# Nanobody mutations against an Amycolatopsis carrier domain-containing protein

Target, a carrier domain-containing protein from Amycolatopsis: MIENSERSAREQEFGAVIADLLVKIAADVDIGHLSSDAIVNDEAIRHRDLADLGLGSLDWIKLAVMVANETGFELPDEALTNSGRRTIAGWSDALASASCHRRNWPDQRDRSSEREDAHAG

Starting nanobody, numbered sequentially along the chain: QVQLQESGGGLVQAGGSLRLSCAASGSISSSDFMGWYRQAPGKQRELVAVIRRRFIDYADSVKGRFTISRDNAKNTVYLQMDSLRPEDTAVYYCNAILATGDADSYWGQGTQVTVSS

This is the structural model for those sequences.
Amino acid sequence: MIENSERSAREQEFGAVIADLLVKIAADVDIGHLSSDAIVNDEAIRHRDLADLGLGSLDWIKLAVMVANETGFELPDEALTNSGRRTIAGWSDALASASCHRRNWPDQRDRSSEREDAHAG
Amino acid sequence: QVQLQESGGGLVQAGGSLRLSCAASGSISSSDFMGWYRQAPGKQRELVAVIRRRFIDYADSVKGRFTISRDNAKNTVYLQMDSLRPEDTAVYYCNAILATGDADSYWGQGTQVTVSS
């Protein structure tokens, strides 16, 4: 169990991850010229259905896969099907909830050297 | 590397049924997204149905009429299409999006479905 301030911080970190990956995917859409910082600071964009940002279903499905790979947490079904939850804000909230049993997150996000596999061989 | 092969398309009268199959070769797991898209003449390719583990979703236009299912042992995804309408006429494409790496996606060659009135 984690405190509300810690959960809110995780929600912000997840939002930044989603925005970073969105910029990578969105080269051909209207938001591809925005930085991830601009995206996370725009409440209208954060609450917009990802399908309405110019992403086709193939694109936001790919984004969902990349988010799961980067964060280690899968998005729940409602975050993929519900237009009110298929948003940067909704995915950030869902990931924060999914992370409540992982007390070392986001320390895994700040992996500057410690857990790299390169020293094994 | 994934190759997808659709089968089961054809000509059917309105109100009829068809079952599409998509056999995957290569490395596909239950964690990967598989689905069906369709493209009618002069229109963009659109999602019909997608499946991953327990997650299933459909386009609104086909809910209640189409059913997607997956047999992981056979590496095959199915689309049961009931109560077919002329507006369901399209080329149907199988798609896979891998759950690893950069979400690489793969497509089949497509199978024609034609619904006559």

All structures and binding outcomes here are computed predictions, not measurements.

## Candidate 1

Is a nanobody with Ala103 to Leu and Ser105 to Glu worth synthesizing for tighter binding?

Result: No, it is predicted to bind worse than the parent, here the starting design. In CDR3, Ala103 rests against target Lys62 and Val65, while Ser105 grazes target Leu58 and Lys62. The candidate has no reliable pose. Leucine may crowd a snug site, but either mutation could be responsible.

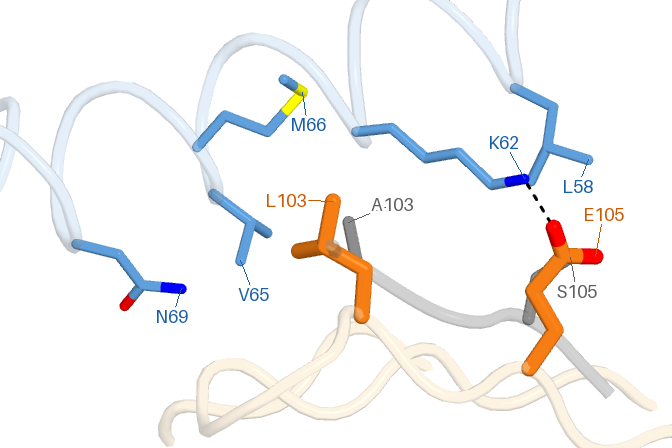
Ala103 to Leu and Ser105 to Glu near target Leu58, Lys62 and Val65, with old side chains gray, new ones orange and target residues blue. In every panel, a dashed line is a polar contact in that particular model; some don't hold up in repeat predictions, and the text doesn't count them.

## Candidate 2

How would Ala103 to Thr with Ser105 to Leu change the interaction?

Result: It is predicted to weaken it. The model cannot place this candidate with confidence. Threonine's branched, polar side chain may fit poorly where alanine's methyl meets target Val65, though Leu105 could also contribute.

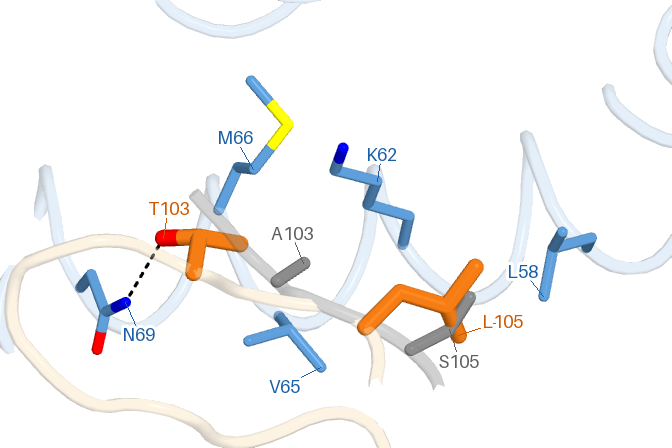
Ala103 to Thr and Ser105 to Leu near target Leu58, Lys62 and Val65.

## Candidate 3

Is complex formation favoured or disfavoured by Phe33 to Leu with Ser105 to Ala?

Result: Disfavoured, in the prediction. The parent's Phe33, in CDR1, covers a hydrophobic patch of target Ile61, Val65 and Leu80. No dependable pose emerges for the candidate. Since Ser105 makes so little contact, losing the broad aromatic ring is the likelier cause.

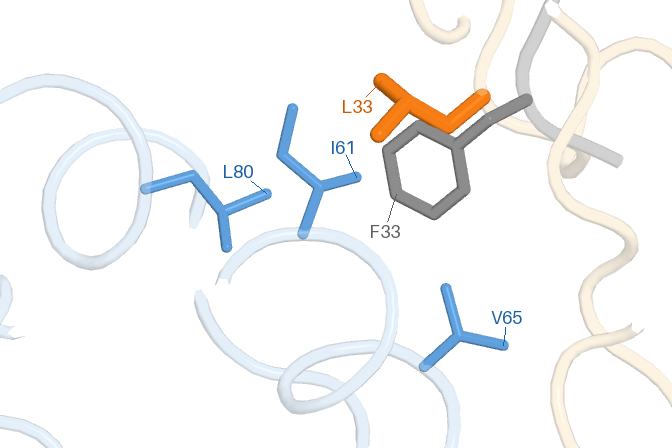
Phe33 to Leu beside target Ile61, Val65 and Leu80.

## Candidate 4

Suppose Asp57 to His and Asn95 to Phe were present. Would the nanobody become a poorer binder?

Result: No, it is predicted to be about as good as before. Position 57, in CDR2, trades target Thr81 for Trp60, and Phe95 settles against target Leu58, which asparagine only brushed. However, the nanobody's Phe33 leaves target Leu80 and its Arg53 loses a salt bridge to target Glu74. Gains and losses may cancel, and the parent stays.

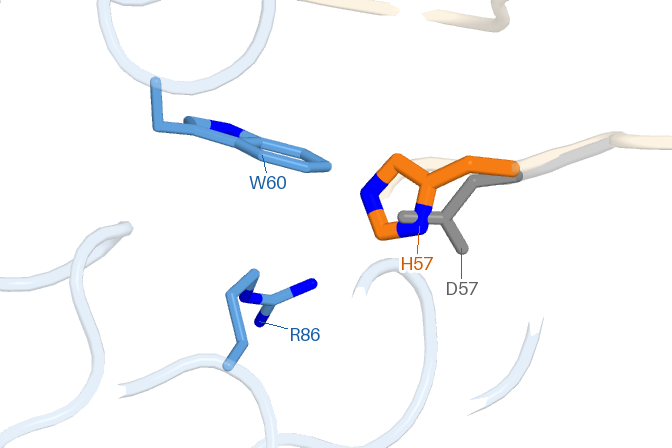
Asp57 to His near target Trp60 and Arg86, with the old binder laid onto the new pose.

## Candidate 5

Is the effect of Asn95 to Asp with Ile97 to Thr on affinity positive, negative or null?

Result: Negative, as modelled. Ile97 in CDR3 nestles against target Leu58, Ile61 and the Lys62 side chain, and the candidate's placement is uncertain. Shrinking that hydrophobic residue while putting a charge near target Leu58 plausibly makes this surface too polar.

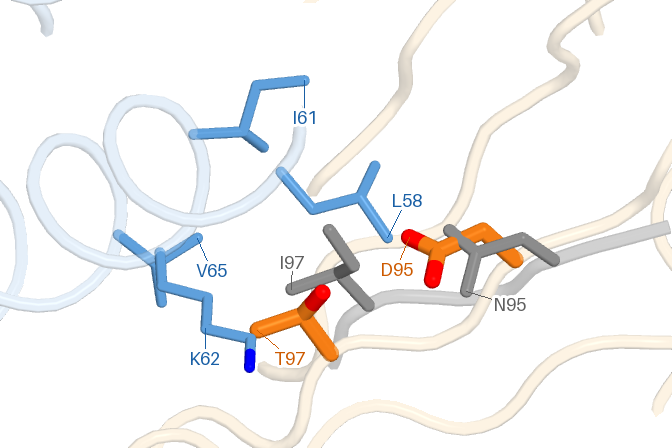
Ile97 to Thr and Asn95 to Asp near target Leu58, Ile61, Lys62 and Val65.

## Candidate 6

Are Asp57 to Tyr and Ala99 to Leu together likely to harm binding?

Result: Yes, they are predicted to be harmful. In the parent, Asp57 touches target Thr81, and the backbone of Ala99 in CDR3 hydrogen-bonds to target Asn69. Both replacements add bulk, but without a trustworthy pose, the contacts cannot show which is at fault.

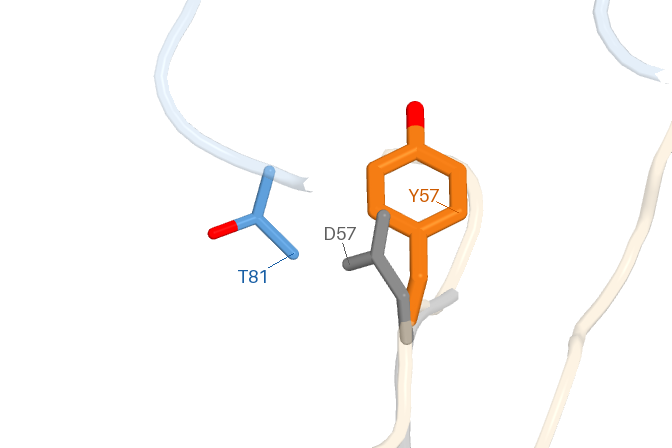
Asp57 to Tyr near target Thr81, with the candidate laid onto the parent's pose.

## Candidate 7

Would Arg52 to Lys with Arg53 to Pro be worth making for a tighter binder?

Result: Probably not; predicted binding looks unchanged. Both CDR2 arginines form salt bridges with target Glu74. Lys52 keeps its bridge, Pro53 makes no lasting contact, and the nanobody's Phe33 slips off target Leu80. A positive charge at 52 may be enough for this glutamate.

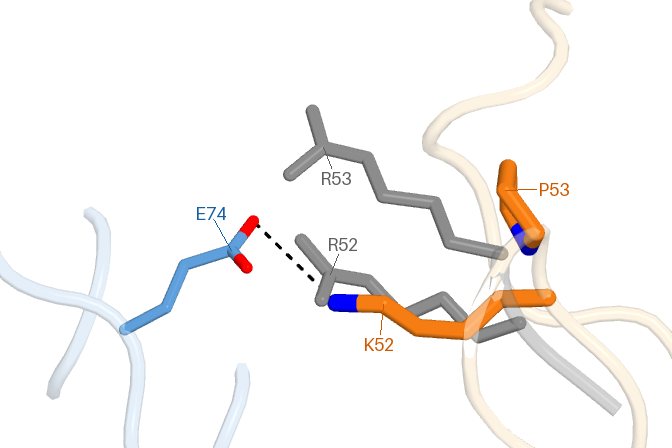
Arg52 to Lys and Arg53 to Pro near target Glu74.

## Candidate 8

What would Ile97 to Leu with Ser105 to Lys do to the interaction?

Result: The model expects them to weaken it. No convincing pose remains. Leucine is as hydrophobic as isoleucine but branches differently, so it may fit less well against target Leu58 and Ile61. Lys105 could also be repelled by target Lys62.

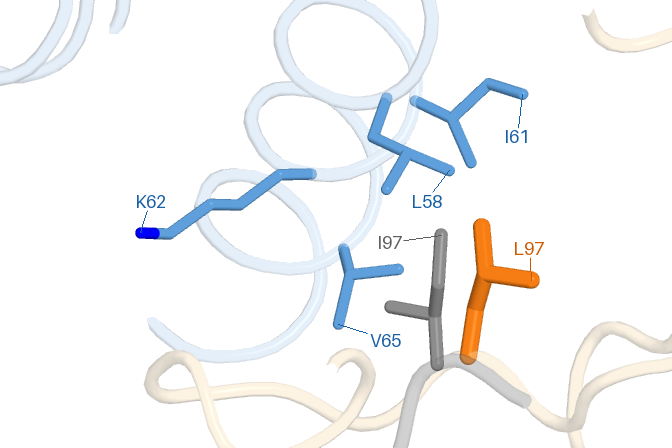
Ile97 to Leu beside target Leu58, Ile61, Lys62 and Val65.

## Candidate 9

Do Leu98 to Asn and Asp102 to Leu favour or disfavour complex formation?

Result: Neither; predicted formation is essentially unaffected. In CDR3, position 98 only skims target Val65 and position 102 has no stable contact, before or after, which probably explains the tolerance. The backbone hydrogen bond to target Asn69 shifts from the nanobody's Gly101 to Thr100. Its Ala103 also gains target Met66, while Phe33 loses target Leu80.

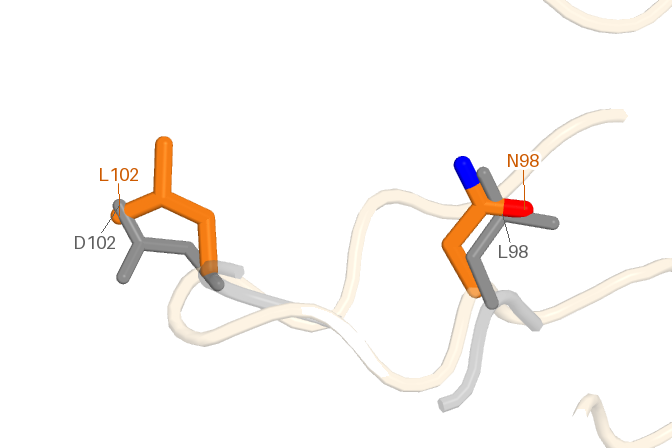
Leu98 to Asn and Asp102 to Leu, with no target residue close enough to be drawn.

## Candidate 10

With Ile97 to Tyr and Thr100 to Leu, would the nanobody be a poorer binder?

Result: Yes, a poorer one by prediction. The candidate cannot be positioned reliably. Thr100 in CDR3 has only a glancing contact with target Asn69, so suspicion falls on tyrosine, which may be too large for isoleucine's place against target Leu58, Ile61 and Lys62.

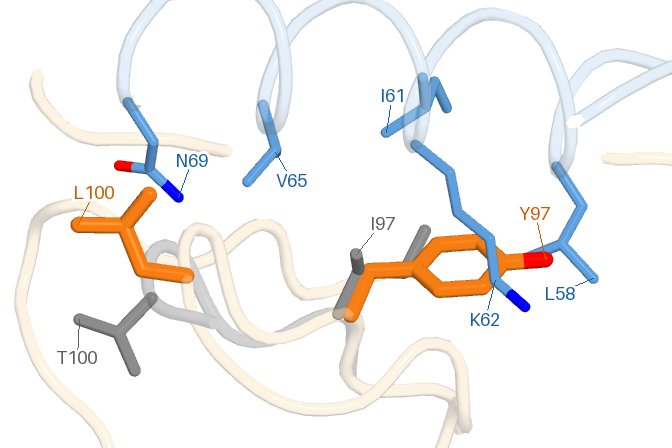
Ile97 to Tyr and Thr100 to Leu near target Leu58, Ile61, Lys62 and Asn69, with the candidate laid onto the parent's pose.

## Candidate 11

Do Asp57 to Tyr and Leu98 to Ala have a positive, negative or null effect on affinity?

Result: Null, or nearly so, in the model. Tyr57 keeps target Thr81 and adds Trp60, while Ala98, like leucine, hardly meets target Val65. The nanobody's Phe33 and framework Leu47 lose target Leu80 and Ser57, respectively. Tolerance of Tyr57 here suggests that Ala99 to Leu was the problem in candidate 6.

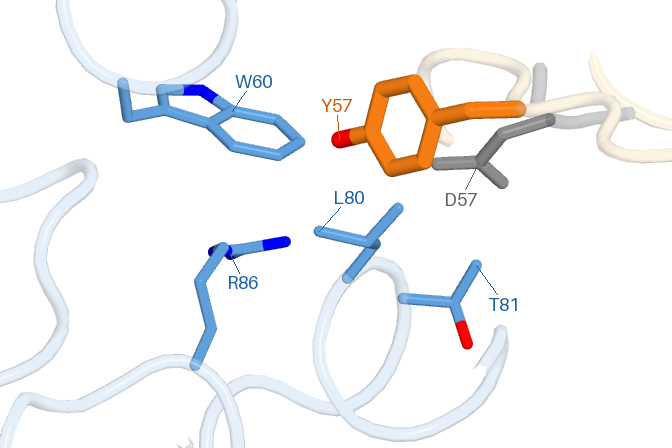
Asp57 to Tyr near target Trp60, Leu80, Thr81 and Arg86.

## Candidate 12

Is Phe33 to Leu with Ala103 to His likely to be harmful?

Result: Yes, predicted binding is far worse. The model finds no credible pose. Both positions normally touch target Val65, so removing a ring from one and forcing a ring into the other may spoil the same patch from both sides.

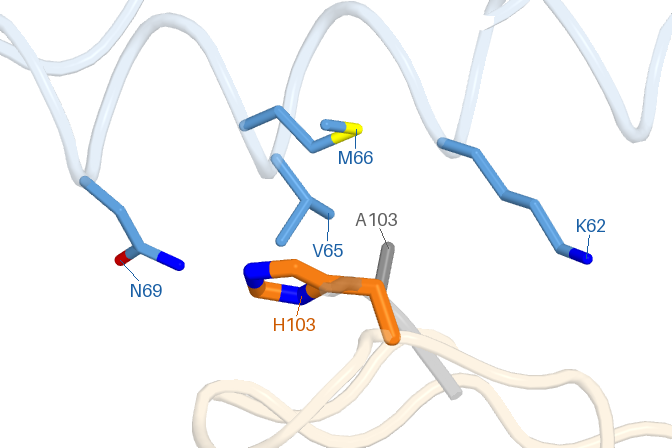
Ala103 to His near target Lys62, Val65, Met66 and Asn69, with the candidate laid onto the parent's pose.

## Candidate 13

Is a nanobody carrying Phe33 to Tyr and Arg54 to Ser worth synthesizing?

Result: Yes, it is predicted to bind far better, and it becomes the parent. Tyr33 keeps an aromatic ring on target Ile61 and Val65 but lets go of Leu80. In CDR2, Arg54 only grazed target Asp77, and serine makes no consistent contact. The nanobody's Asp102 gains a salt bridge to target Lys24. These changes do not readily explain so large a gain, and neither mutation can be credited alone.

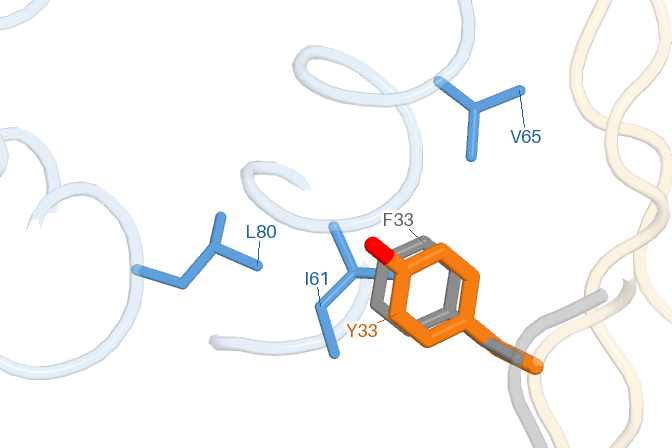
Phe33 to Tyr beside target Ile61, Val65 and Leu80.

## Candidate 14

How would Phe55 to Tyr with Asp57 to Glu alter the interaction?

Result: It likely wouldn't change in predicted strength. In CDR2, Tyr55 keeps phenylalanine's contacts with target Asp77, Leu80 and Thr81 and adds a backbone hydrogen bond with Asp77. The longer Glu57 exchanges target Thr81 for a salt bridge with Arg86. The nanobody's Ser54 and Tyr37 gain target Asp77 and Leu58, respectively, but the bridge to target Lys24 disappears. The new polar contacts may do little more than replace the water they displace, and the parent stays.

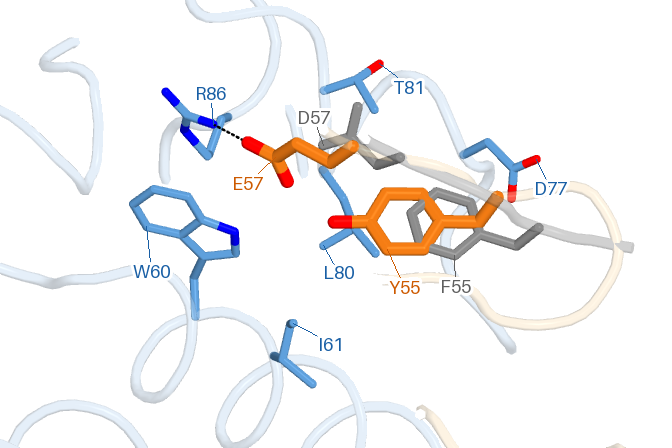
Phe55 to Tyr and Asp57 to Glu near target Asp77, Leu80, Thr81 and Arg86.

## Candidate 15

Is the complex favoured or disfavoured by Ile97 to Leu with Asp102 to His?

Result: Strongly disfavoured, according to the model. No secure pose is found. Histidine removes the negative charge that paired with target Lys24, but candidate 14 lost that bridge without net harm. Leu97, shared with candidate 8, is therefore the stronger suspect, perhaps through a poor fit against target Ile61.

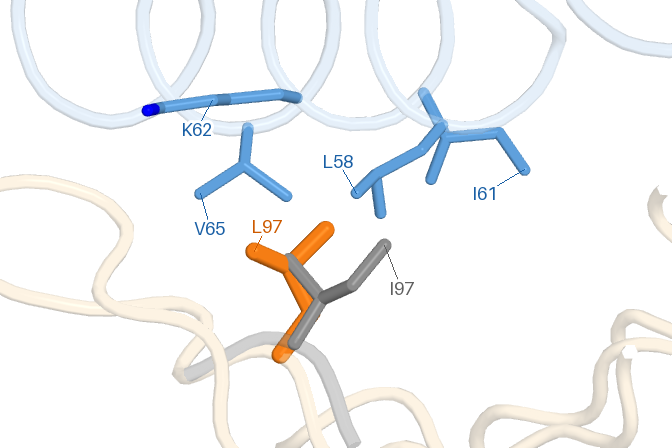
Ile97 to Leu beside target Leu58, Ile61, Lys62 and Val65.

## Candidate 16

Suppose Ala99 to Met and Ser105 to Met were present. Would binding suffer?

Result: No, it is predicted to improve, and this candidate becomes the parent. The parent's Ala99 and Ser105 scarcely reach the target, whereas Met99 lies against target Val65 and Met105 against target Leu58 and Lys62. Framework Tyr37 gains target Leu58 as the nanobody's Ile97 loses it, and the bridge to target Lys24 goes. Flexible, unbranched methionine may fill these spaces more easily than the leucines tried earlier, although those came with other mutations and a different parent.

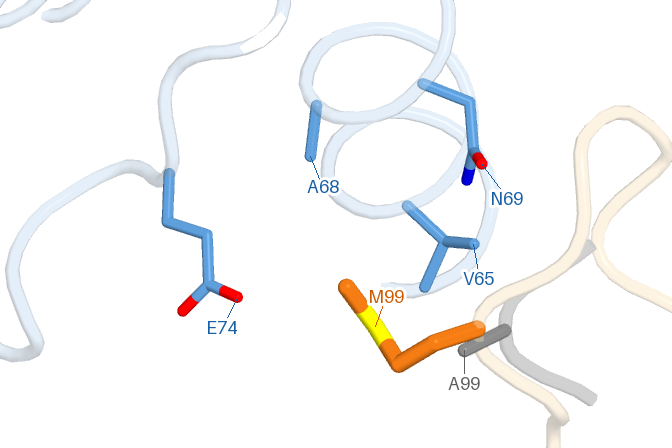
Ala99 to Met near target Val65, Ala68, Asn69 and Glu74.

## Candidate 17

Is the effect of Phe55 to Leu with Asp57 to Met on affinity positive, negative or null?

Result: Positive in the prediction, and both mutations are kept. Leu55 retains target Asp77, Leu80 and Thr81, so a ring seems unnecessary there. Met57 extends beyond target Thr81 to Ile61 and Leu80, hydrophobic surface that the histidine, tyrosine and glutamate tried here did not engage. That coverage may explain the gain, though the nanobody's Ser54 also acquires a hydrogen bond to target Asp77.

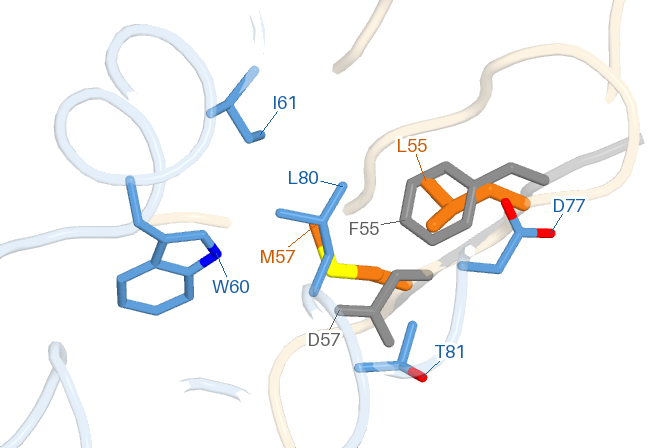
Phe55 to Leu and Asp57 to Met near target Ile61, Asp77, Leu80 and Thr81.

## The final design

Candidate 17 is the best overall, with a confidently modelled interface and far better predicted binding than the start. It carries Phe33 to Tyr, Arg54 to Ser, Phe55 to Leu, Asp57 to Met, Ala99 to Met and Ser105 to Met.

Final sequence: QVQLQESGGGLVQAGGSLRLSCAASGSISSSDYMGWYRQAPGKQRELVAVIRRSLIMYADSVKGRFTISRDNAKNTVYLQMDSLRPEDTAVYYCNAILMTGDADMYWGQGTQVTVSS

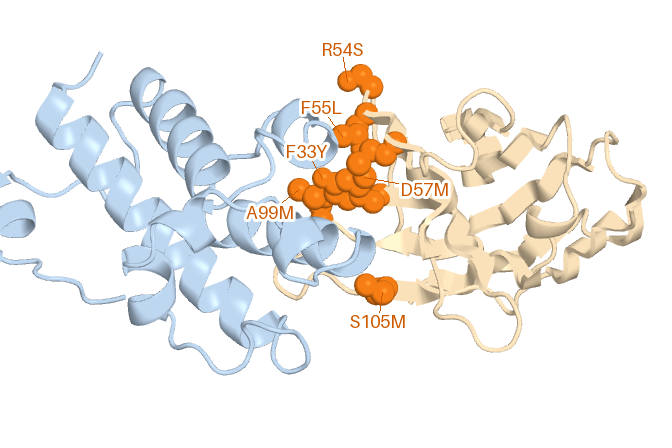
The final complex, with the target pale blue, the nanobody pale orange and side chains that differ from the start as orange spheres.

## What this target wants

The predictions favour hydrophobic coverage of the target's helical Leu58, Ile61, Val65 and Leu80. On the nanobody, that means an aromatic ring at 33, isoleucine at 97, a small alanine at 103, leucine or an aromatic at 55, and flexible methionines at 57, 99 and 105. The nanobody's Tyr37, Leu47, Val50 and Trp107 support this surface.

Around it, the favoured design offers positive charge at 52 and 53 for target Glu74, and hydrogen bonds from Tyr37, Ser54 and the CDR3 backbone to target Ser57, Asp77 and Asn69, respectively. The bridge from 53 appears dispensable.

The predictions argue against leucine at 33 or 99, replacing Ile97, and enlarging Ala103. Every mutation was tested in a pair, so these preferences for individual positions remain inferences.